# Fitting a nanobody to a bacterial DUF5615 protein

How can one binder satisfy greasy side chains, charged groups and exposed backbone all at once? That is the problem at this site on a bacterial DUF5615 domain-containing protein, where a helix lies beside a strand and every polar group taken out of water needs a new partner.

Target sequence: MKILLDECIDRRLAGEIAGHDVKTVEDMRWKGVRNGRLLSLCEKEFDVFITVDQNLPHQQNLAALNIAVLILAAPTNKLSDLKRLVPMILAELPIAKRGRATTIKYP

Starting nanobody: QLQLVESGGGLVQAGGSLRLSCTASGSLRAAGWFRQGPGKEREFVAVISYDGRITYYVDSVKGRFTISRDNAKNTLYLQMNSLKSEDTAVYYCAALDLDDPQEMYWGKGTRVTVSS

The predicted pose of the binder on its target:
Amino acid sequence: MKILLDECIDRRLAGEIAGHDVKTVEDMRWKGVRNGRLLSLCEKEFDVFITVDQNLPHQQNLAALNIAVLILAAPTNKLSDLKRLVPMILAELPIAKRGRATTIKYP
Amino acid sequence: QLQLVESGGGLVQAGGSLRLSCTASGSLRAAGWFRQGPGKEREFVAVISYDGRITYYVDSVKGRFTISRDNAKNTLYLQMNSLKSEDTAVYYCAALDLDDPQEMYWGKGTRVTVSS
């Protein structure tokens, strides 16, 4: 699948998501683009958007977008915490639903 | 709210086997097992995709543990063979709700103690 990592996510997480085409916002040169426009650009080229922004579903009409959103919620946003979620990310990716957000949480 | 209840924990001698079950109040998407040993952080053990085709294991349990699921029974399993003392932990079931994937849900855990 084609996956975009939000700019606040450590780019090294891309290497942890094996078997997928993973790009960062920086790779696409979309750094600083506001969420509404970012999602519009993302849905044209990507299948999944991964972010740590838990407010995104409350601020954006995801149902109108052709993109699946995964929200990562860990104790910190450091790579060491986020990489613990990678097994659940990989298991969810095949059935992630476009126009919805799924929160993957590590307490 | 999805409810997850683990069972099958207990005391077992090293080299022994246990089978853990996690029964859910509804249908599961991606689901897995995590564990927390004494004085340690909760760690990933195994995960399985909705259709059972994709599985991942932490390296320390590969070849010894097998995750499986029965979607008709809303149940997740962990077969644990060749148990070692370092497998002593509280084992937690975690899953996404098939019908409402807004949040992961966690069970209360089942204790596994491996004695030498």

All structures and binding outcomes here are computed predictions, and none comes from an assay. Residues are numbered sequentially along each chain, without an antibody scheme. Each design is built on and compared with the current lead, initially the starting nanobody.

## M104E

Q: Binder Met104 lies against target Met88, Ile104 and Lys105 and pairs its backbone with target Thr103. What does glutamate do here?

A: Computed binding goes down, and the swap is dropped. No reliable pose emerges, but burying a charge among greasy side chains is probably costly.

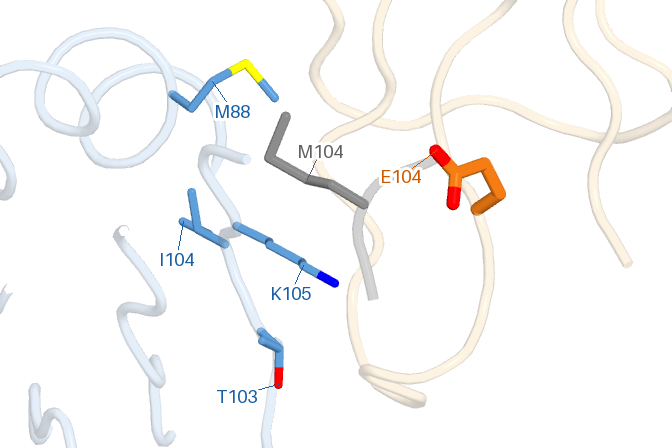
M104E overlaid on the earlier pose near target Met88, Ile104 and Lys105, with the old side chain gray, the new orange and target residues blue. The close-ups each come from a single predicted structure, whose polar contacts are dashed; a bond that most other predictions lack is treated as absent in the text.

## R29F+D99Y

Q: Binder Arg29 forms a salt bridge with target Glu92, touches and hydrogen-bonds to Ile95, and sits near positive Lys97. Binder Asp99 grazes target Arg100. What if both become aromatic?

A: The pair underperforms in silico and is discarded. The pose is uncertain, and neither swap can be blamed individually.

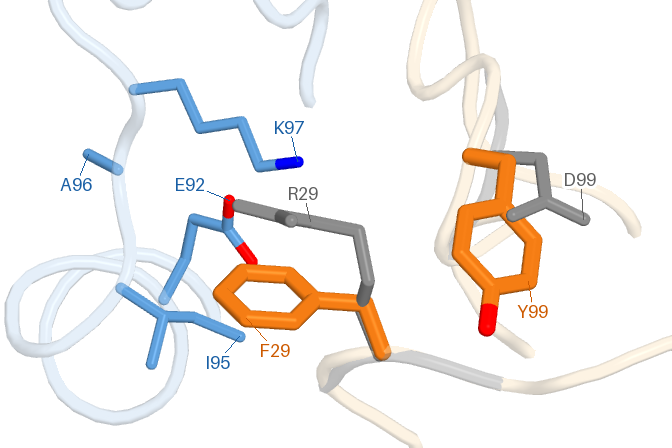
R29F+D99Y overlaid on the earlier pose, with target Glu92, Ile95 and Lys97.

## A30P

Q: Binder Ala30 rests on target Ala91 and Glu92. How does proline fare?

A: It ranks lower, so alanine stays. Proline's rigidity may not suit the loop as it stands, though there is no dependable pose to check.

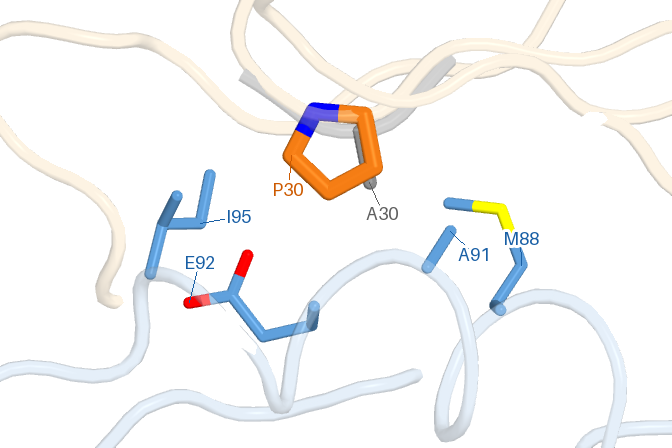
A30P beside target Ala91, Glu92 and Ile95.

## S49I+M104E

Q: Binder Ser49 touches target Ala91, and binder Met104 meets target Met88, Ile104 and Lys105. What happens with isoleucine and glutamate, respectively?

A: The design comes out behind in the prediction and is set aside. Its placement is unresolved; the charge may again be responsible, while isoleucine's effect is unknown.

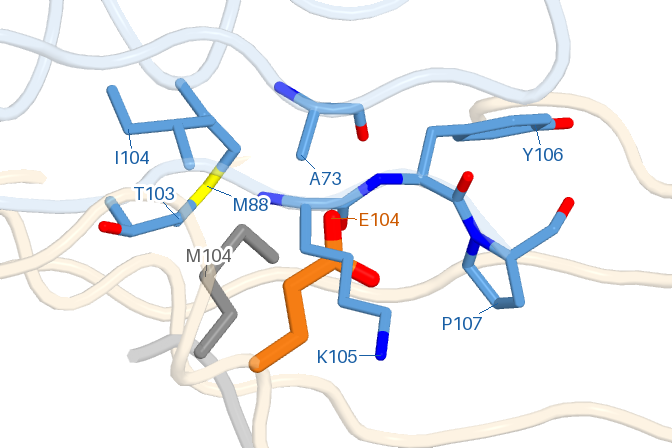
M104E overlaid on the earlier pose, with target Met88 and Thr103 through Pro107.

## A31E

Q: Binder Ala31 only brushes target Met88. What follows from the longer glutamate?

A: The swap is expected to reduce affinity and is not kept. No clear pose results, but the position may lack room or tolerate charge poorly.

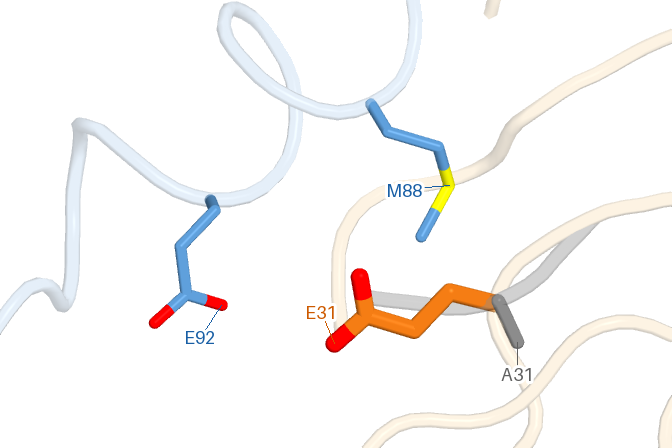
A31E overlaid on the earlier pose near target Met88 and Glu92.

## A31V+Y56R

Q: Suppose binder Ala31, at the edge of target Met88, becomes valine, while binder Tyr56, lying on target Leu90, becomes arginine?

A: Computed binding falls, leaving the starting nanobody as the current lead. Without a trustworthy pose, crowding by valine and loss of aromatic packing both remain plausible.

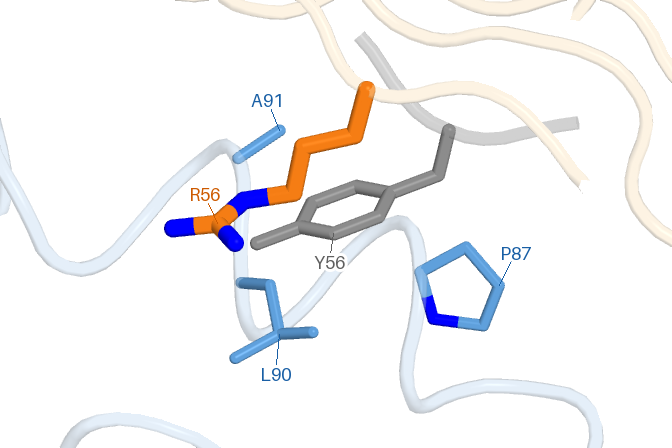
Y56R beside target Pro87, Leu90 and Ala91.

## I54L

Q: Binder Ile54 skims target Leu90 and Pro94. Does its isomer leucine behave differently?

A: Leucine outperforms it in silico and joins the current lead. Binder Leu54 settles against target Pro94, while target Ala91 gains contact with binder Tyr56 and loses it with binder Val47. Moving the branch outward probably improves the fit.

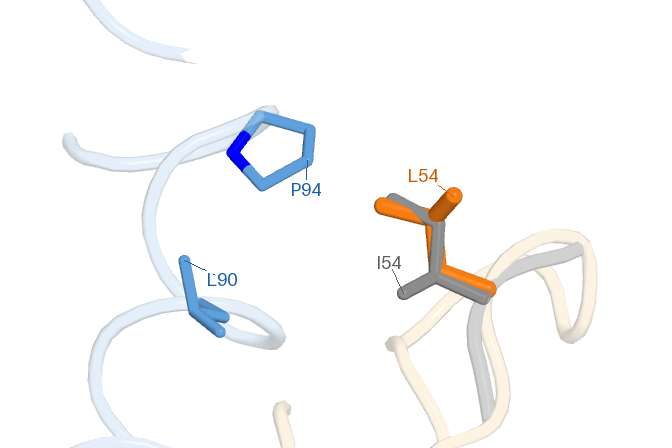
I54L beside target Leu90 and Pro94.

## R29G

Q: Binder Arg29 still engages target Glu92 and Ile95, close to Lys97. What if glycine removes its side chain?

A: Computed binding goes up sharply, and the swap is carried forward. Binder Gly29 hardly reaches the target, but backbone hydrogen bonds appear from binder Ala30 to target Glu92 and from binder Asp99 to target Arg100. A freer loop and less repulsion from target Lys97 may outweigh the lost salt bridge.

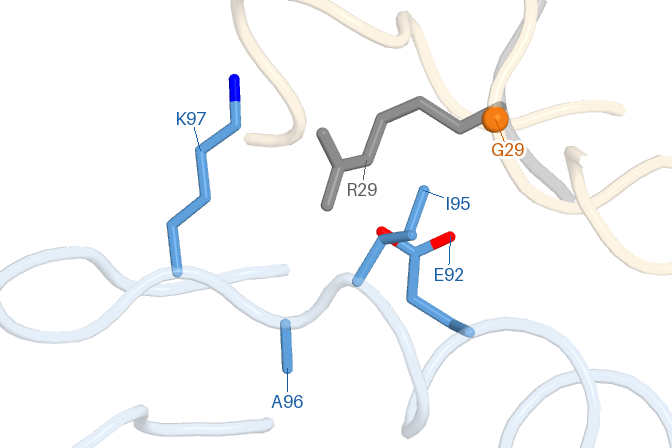
R29G beside target Glu92, Ile95 and Lys97.

## E103D

Q: In the current lead, binder Glu103 makes only glancing contact with target Thr103. What does shortening it to aspartate do?

A: The prediction is essentially level, so glutamate stays. Aspartate forms a salt bridge with target Lys105, while binder Glu43 loses a backbone hydrogen bond to target Tyr106. The changes may offset each other.

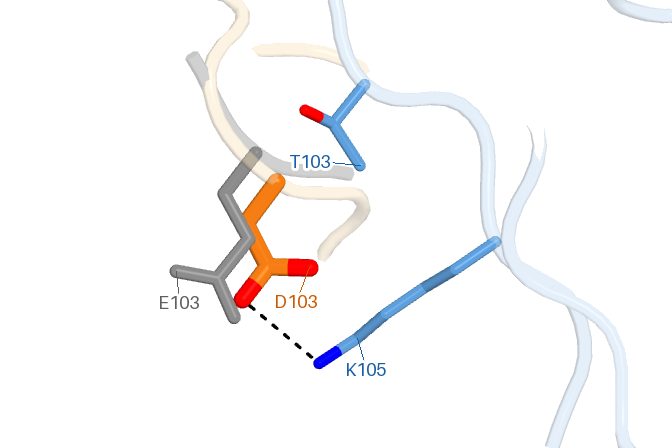
E103D beside target Thr103 and Lys105.

## A31D

Q: Binder Ala31 remains just within reach of target Met88. How does aspartate compare?

A: It ranks far lower and is dropped. The pose is unsettled, but every larger residue tried here belongs to a lower-ranking design, suggesting limited space.

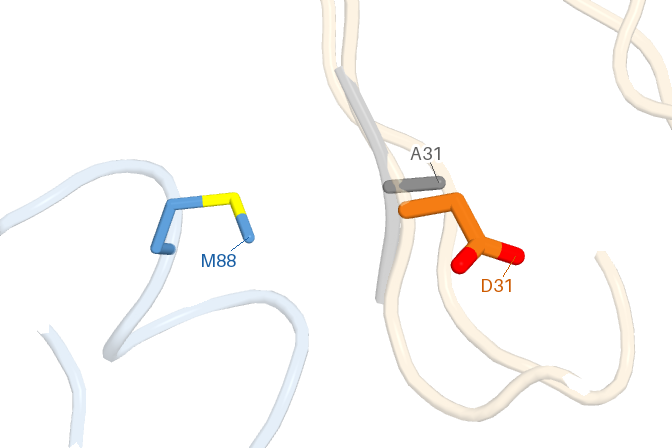
A31D beside target Met88.

## G32W

Q: Binder Gly32 has no consistent contact with the target. What does tryptophan bring?

A: A large drop in computed binding, so glycine remains. No convincing pose is found; the bulky ring may disturb the nanobody's own structure or obstruct the target.

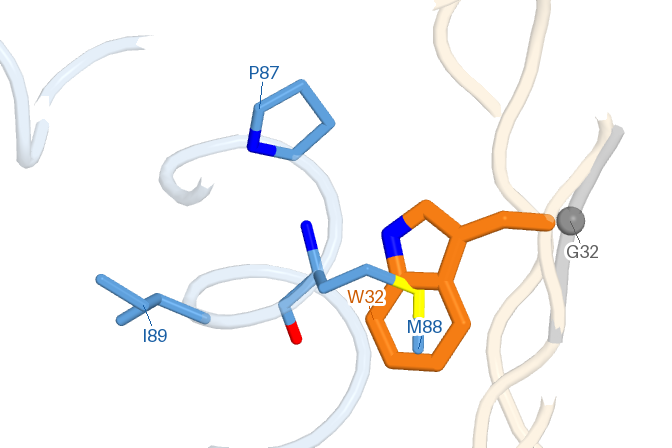
G32W overlaid on the earlier pose near target Pro87, Met88 and Ile89.

## A30P+D100W

Q: Binder Ala30 now touches target Met88, Ala91 and Glu92, with a backbone hydrogen bond to the last. Binder Asp100 grazes target Arg100. What about proline and tryptophan, respectively?

A: The pair comes out ahead in the prediction and enters the current lead. Binder Pro30 meets target Ala91, Glu92 and Ile95, and binder Trp100 lies against target Lys97 and Arg100. Binder Gln102 gains hydrogen bonds to target Glu92 and Ala101, and binder Leu96 reaches target Ile104. Backbone hydrogen bonds from binder positions 30, 43 and 99 disappear, as does binder Pro101's contact with target Thr102.

Tryptophan's ring suits long, positive side chains and may explain the gain. However, proline's earlier solo test came before I54L and R29G, so neither swap is isolated in this setting.

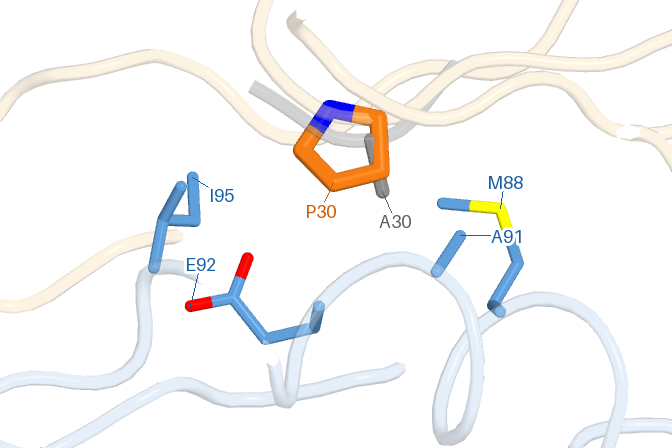
A30P with target Met88, Ala91, Glu92 and Ile95.

## P30E+V47G

Q: Binder Pro30 contacts target Ala91, Glu92 and Ile95, while binder Val47 covers target Pro87 and Met88. What if they become glutamate and glycine?

A: The design underperforms badly in silico and is discarded. With no secure pose, either repulsion from target Glu92 or lost hydrophobic packing could be responsible.

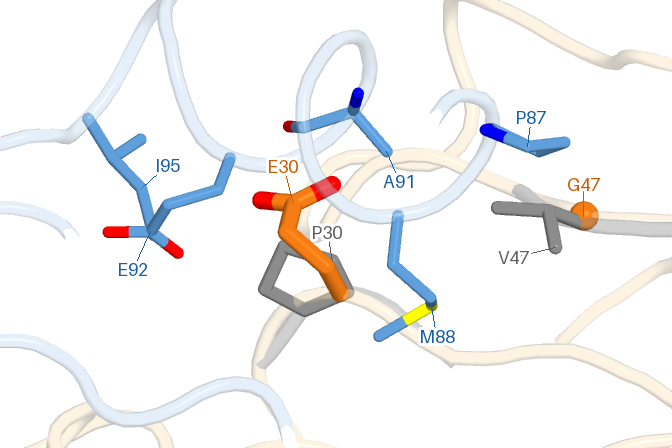
P30E+V47G overlaid on the earlier pose, with target Pro87, Met88, Ala91 and Glu92.

## W100D+Q102N

Q: Binder Trp100 leans on target Lys97 and Arg100. Binder Gln102 hydrogen-bonds to target Glu92 and Thr102 and pairs with the backbone of Ala101 and Thr103. What comes of restoring aspartate and shortening glutamine to asparagine?

A: Computed binding goes down steeply, and the current lead stands. Aspartate finds no lasting partner, asparagine keeps only the backbone bond to target Thr103, and binder Leu96 leaves target Ile104. Both the missing ring and the shorter reach may contribute.

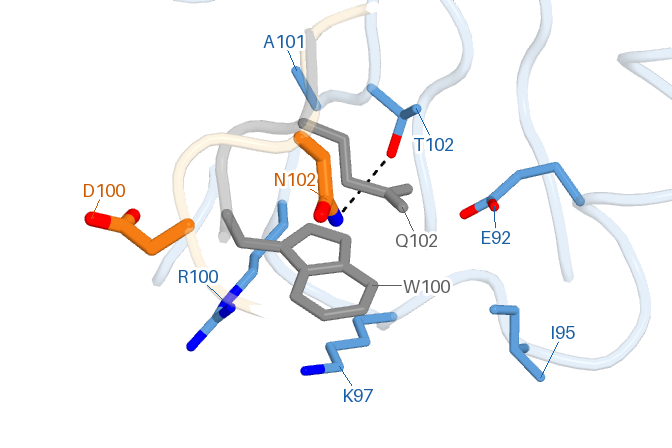
W100D+Q102N with target Glu92, Lys97, Arg100 and Thr102.

## E103T

Q: Binder Glu103 still just brushes target Thr103. Does a swap to threonine matter?

A: It is expected to reduce affinity, so glutamate is retained. Threonine's contact is equally faint, but binder Gln102 loses its backbone bond to target Ala101. Branching near the backbone may shift the loop.

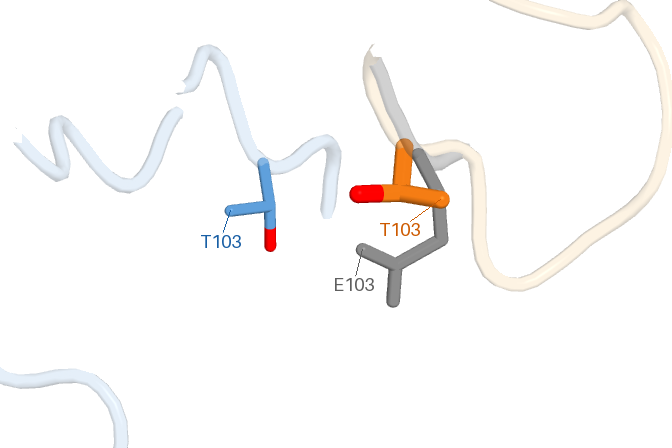
E103T beside target Thr103.

## S49M+L96I

Q: Binder Ser49 touches target Ala91, and binder Leu96 nestles among target Met88, Glu92, Thr102 and Ile104. How do methionine and isoleucine fare in their places?

A: They come out far behind in the prediction and are not kept. Methionine adds contact with target Pro94, and isoleucine retains leucine's partners. Elsewhere, binder Tyr56, Trp100 and Gln102 lose their links to target Ala91, Lys97 and Glu92, respectively. Either swap may push the wider interface out of alignment.

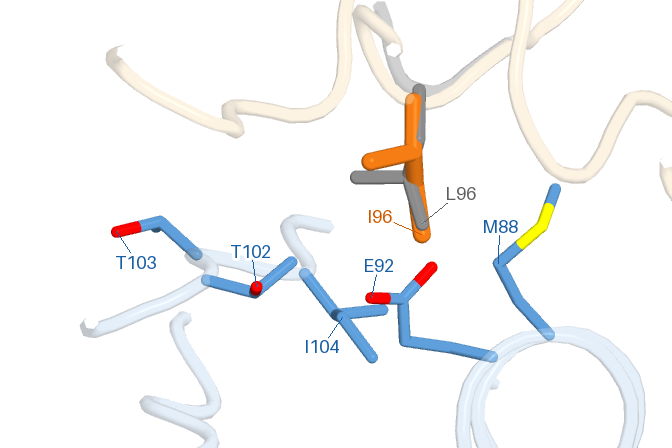
L96I among target Met88, Glu92, Thr102 and Ile104.

## What this target wants

The best design overall is R29G+A30P+I54L+D100W, which ranks far higher than the start and has a confidently predicted interface.

Final nanobody: QLQLVESGGGLVQAGGSLRLSCTASGSLGPAGWFRQGPGKEREFVAVISYDGRLTYYVDSVKGRFTISRDNAKNTLYLQMNSLKSEDTAVYYCAALDLDWPQEMYWGKGTRVTVSS

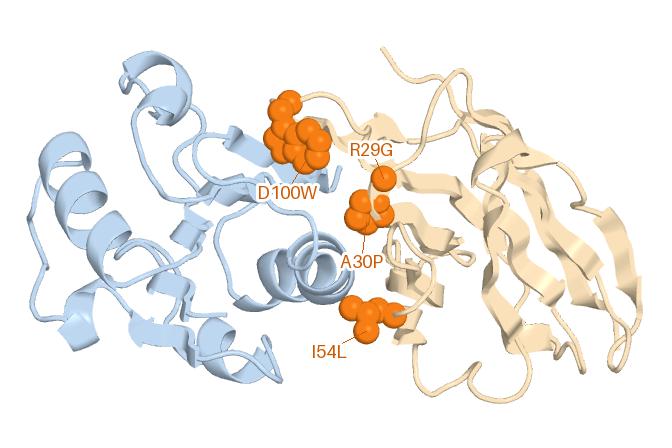
The final complex, with the target pale blue, the binder pale orange and side chains that differ from the start as orange spheres.

The predictions favor close hydrophobic cover of the target's helix and its surroundings. Binder Val47, Leu96 and Met104 gather around target Met88, binder Tyr56 covers target Leu90 and Ala91, and leucine is preferred to isoleucine at binder position 54. Along the target's strand, binder Gln102 and Met104 supply backbone pairing, with glutamine also reaching target Glu92. At the rim, binder Phe34 and Trp106 meet target Tyr106, and binder Glu41 pairs with target Arg84.

In the binder's loops, the predictions favor glycine at 29 and, with it, Pro30 together with an aromatic Trp100 against target Lys97 and Arg100. They also favor small residues at binder positions 31 and 32 and an acidic one at 103. They disfavor glutamate at binder position 104 and the combinations that strip or reshape the packing around the helix. A new contact or salt bridge is not enough to raise computed binding; its value appears to depend on what the rest of the interface keeps.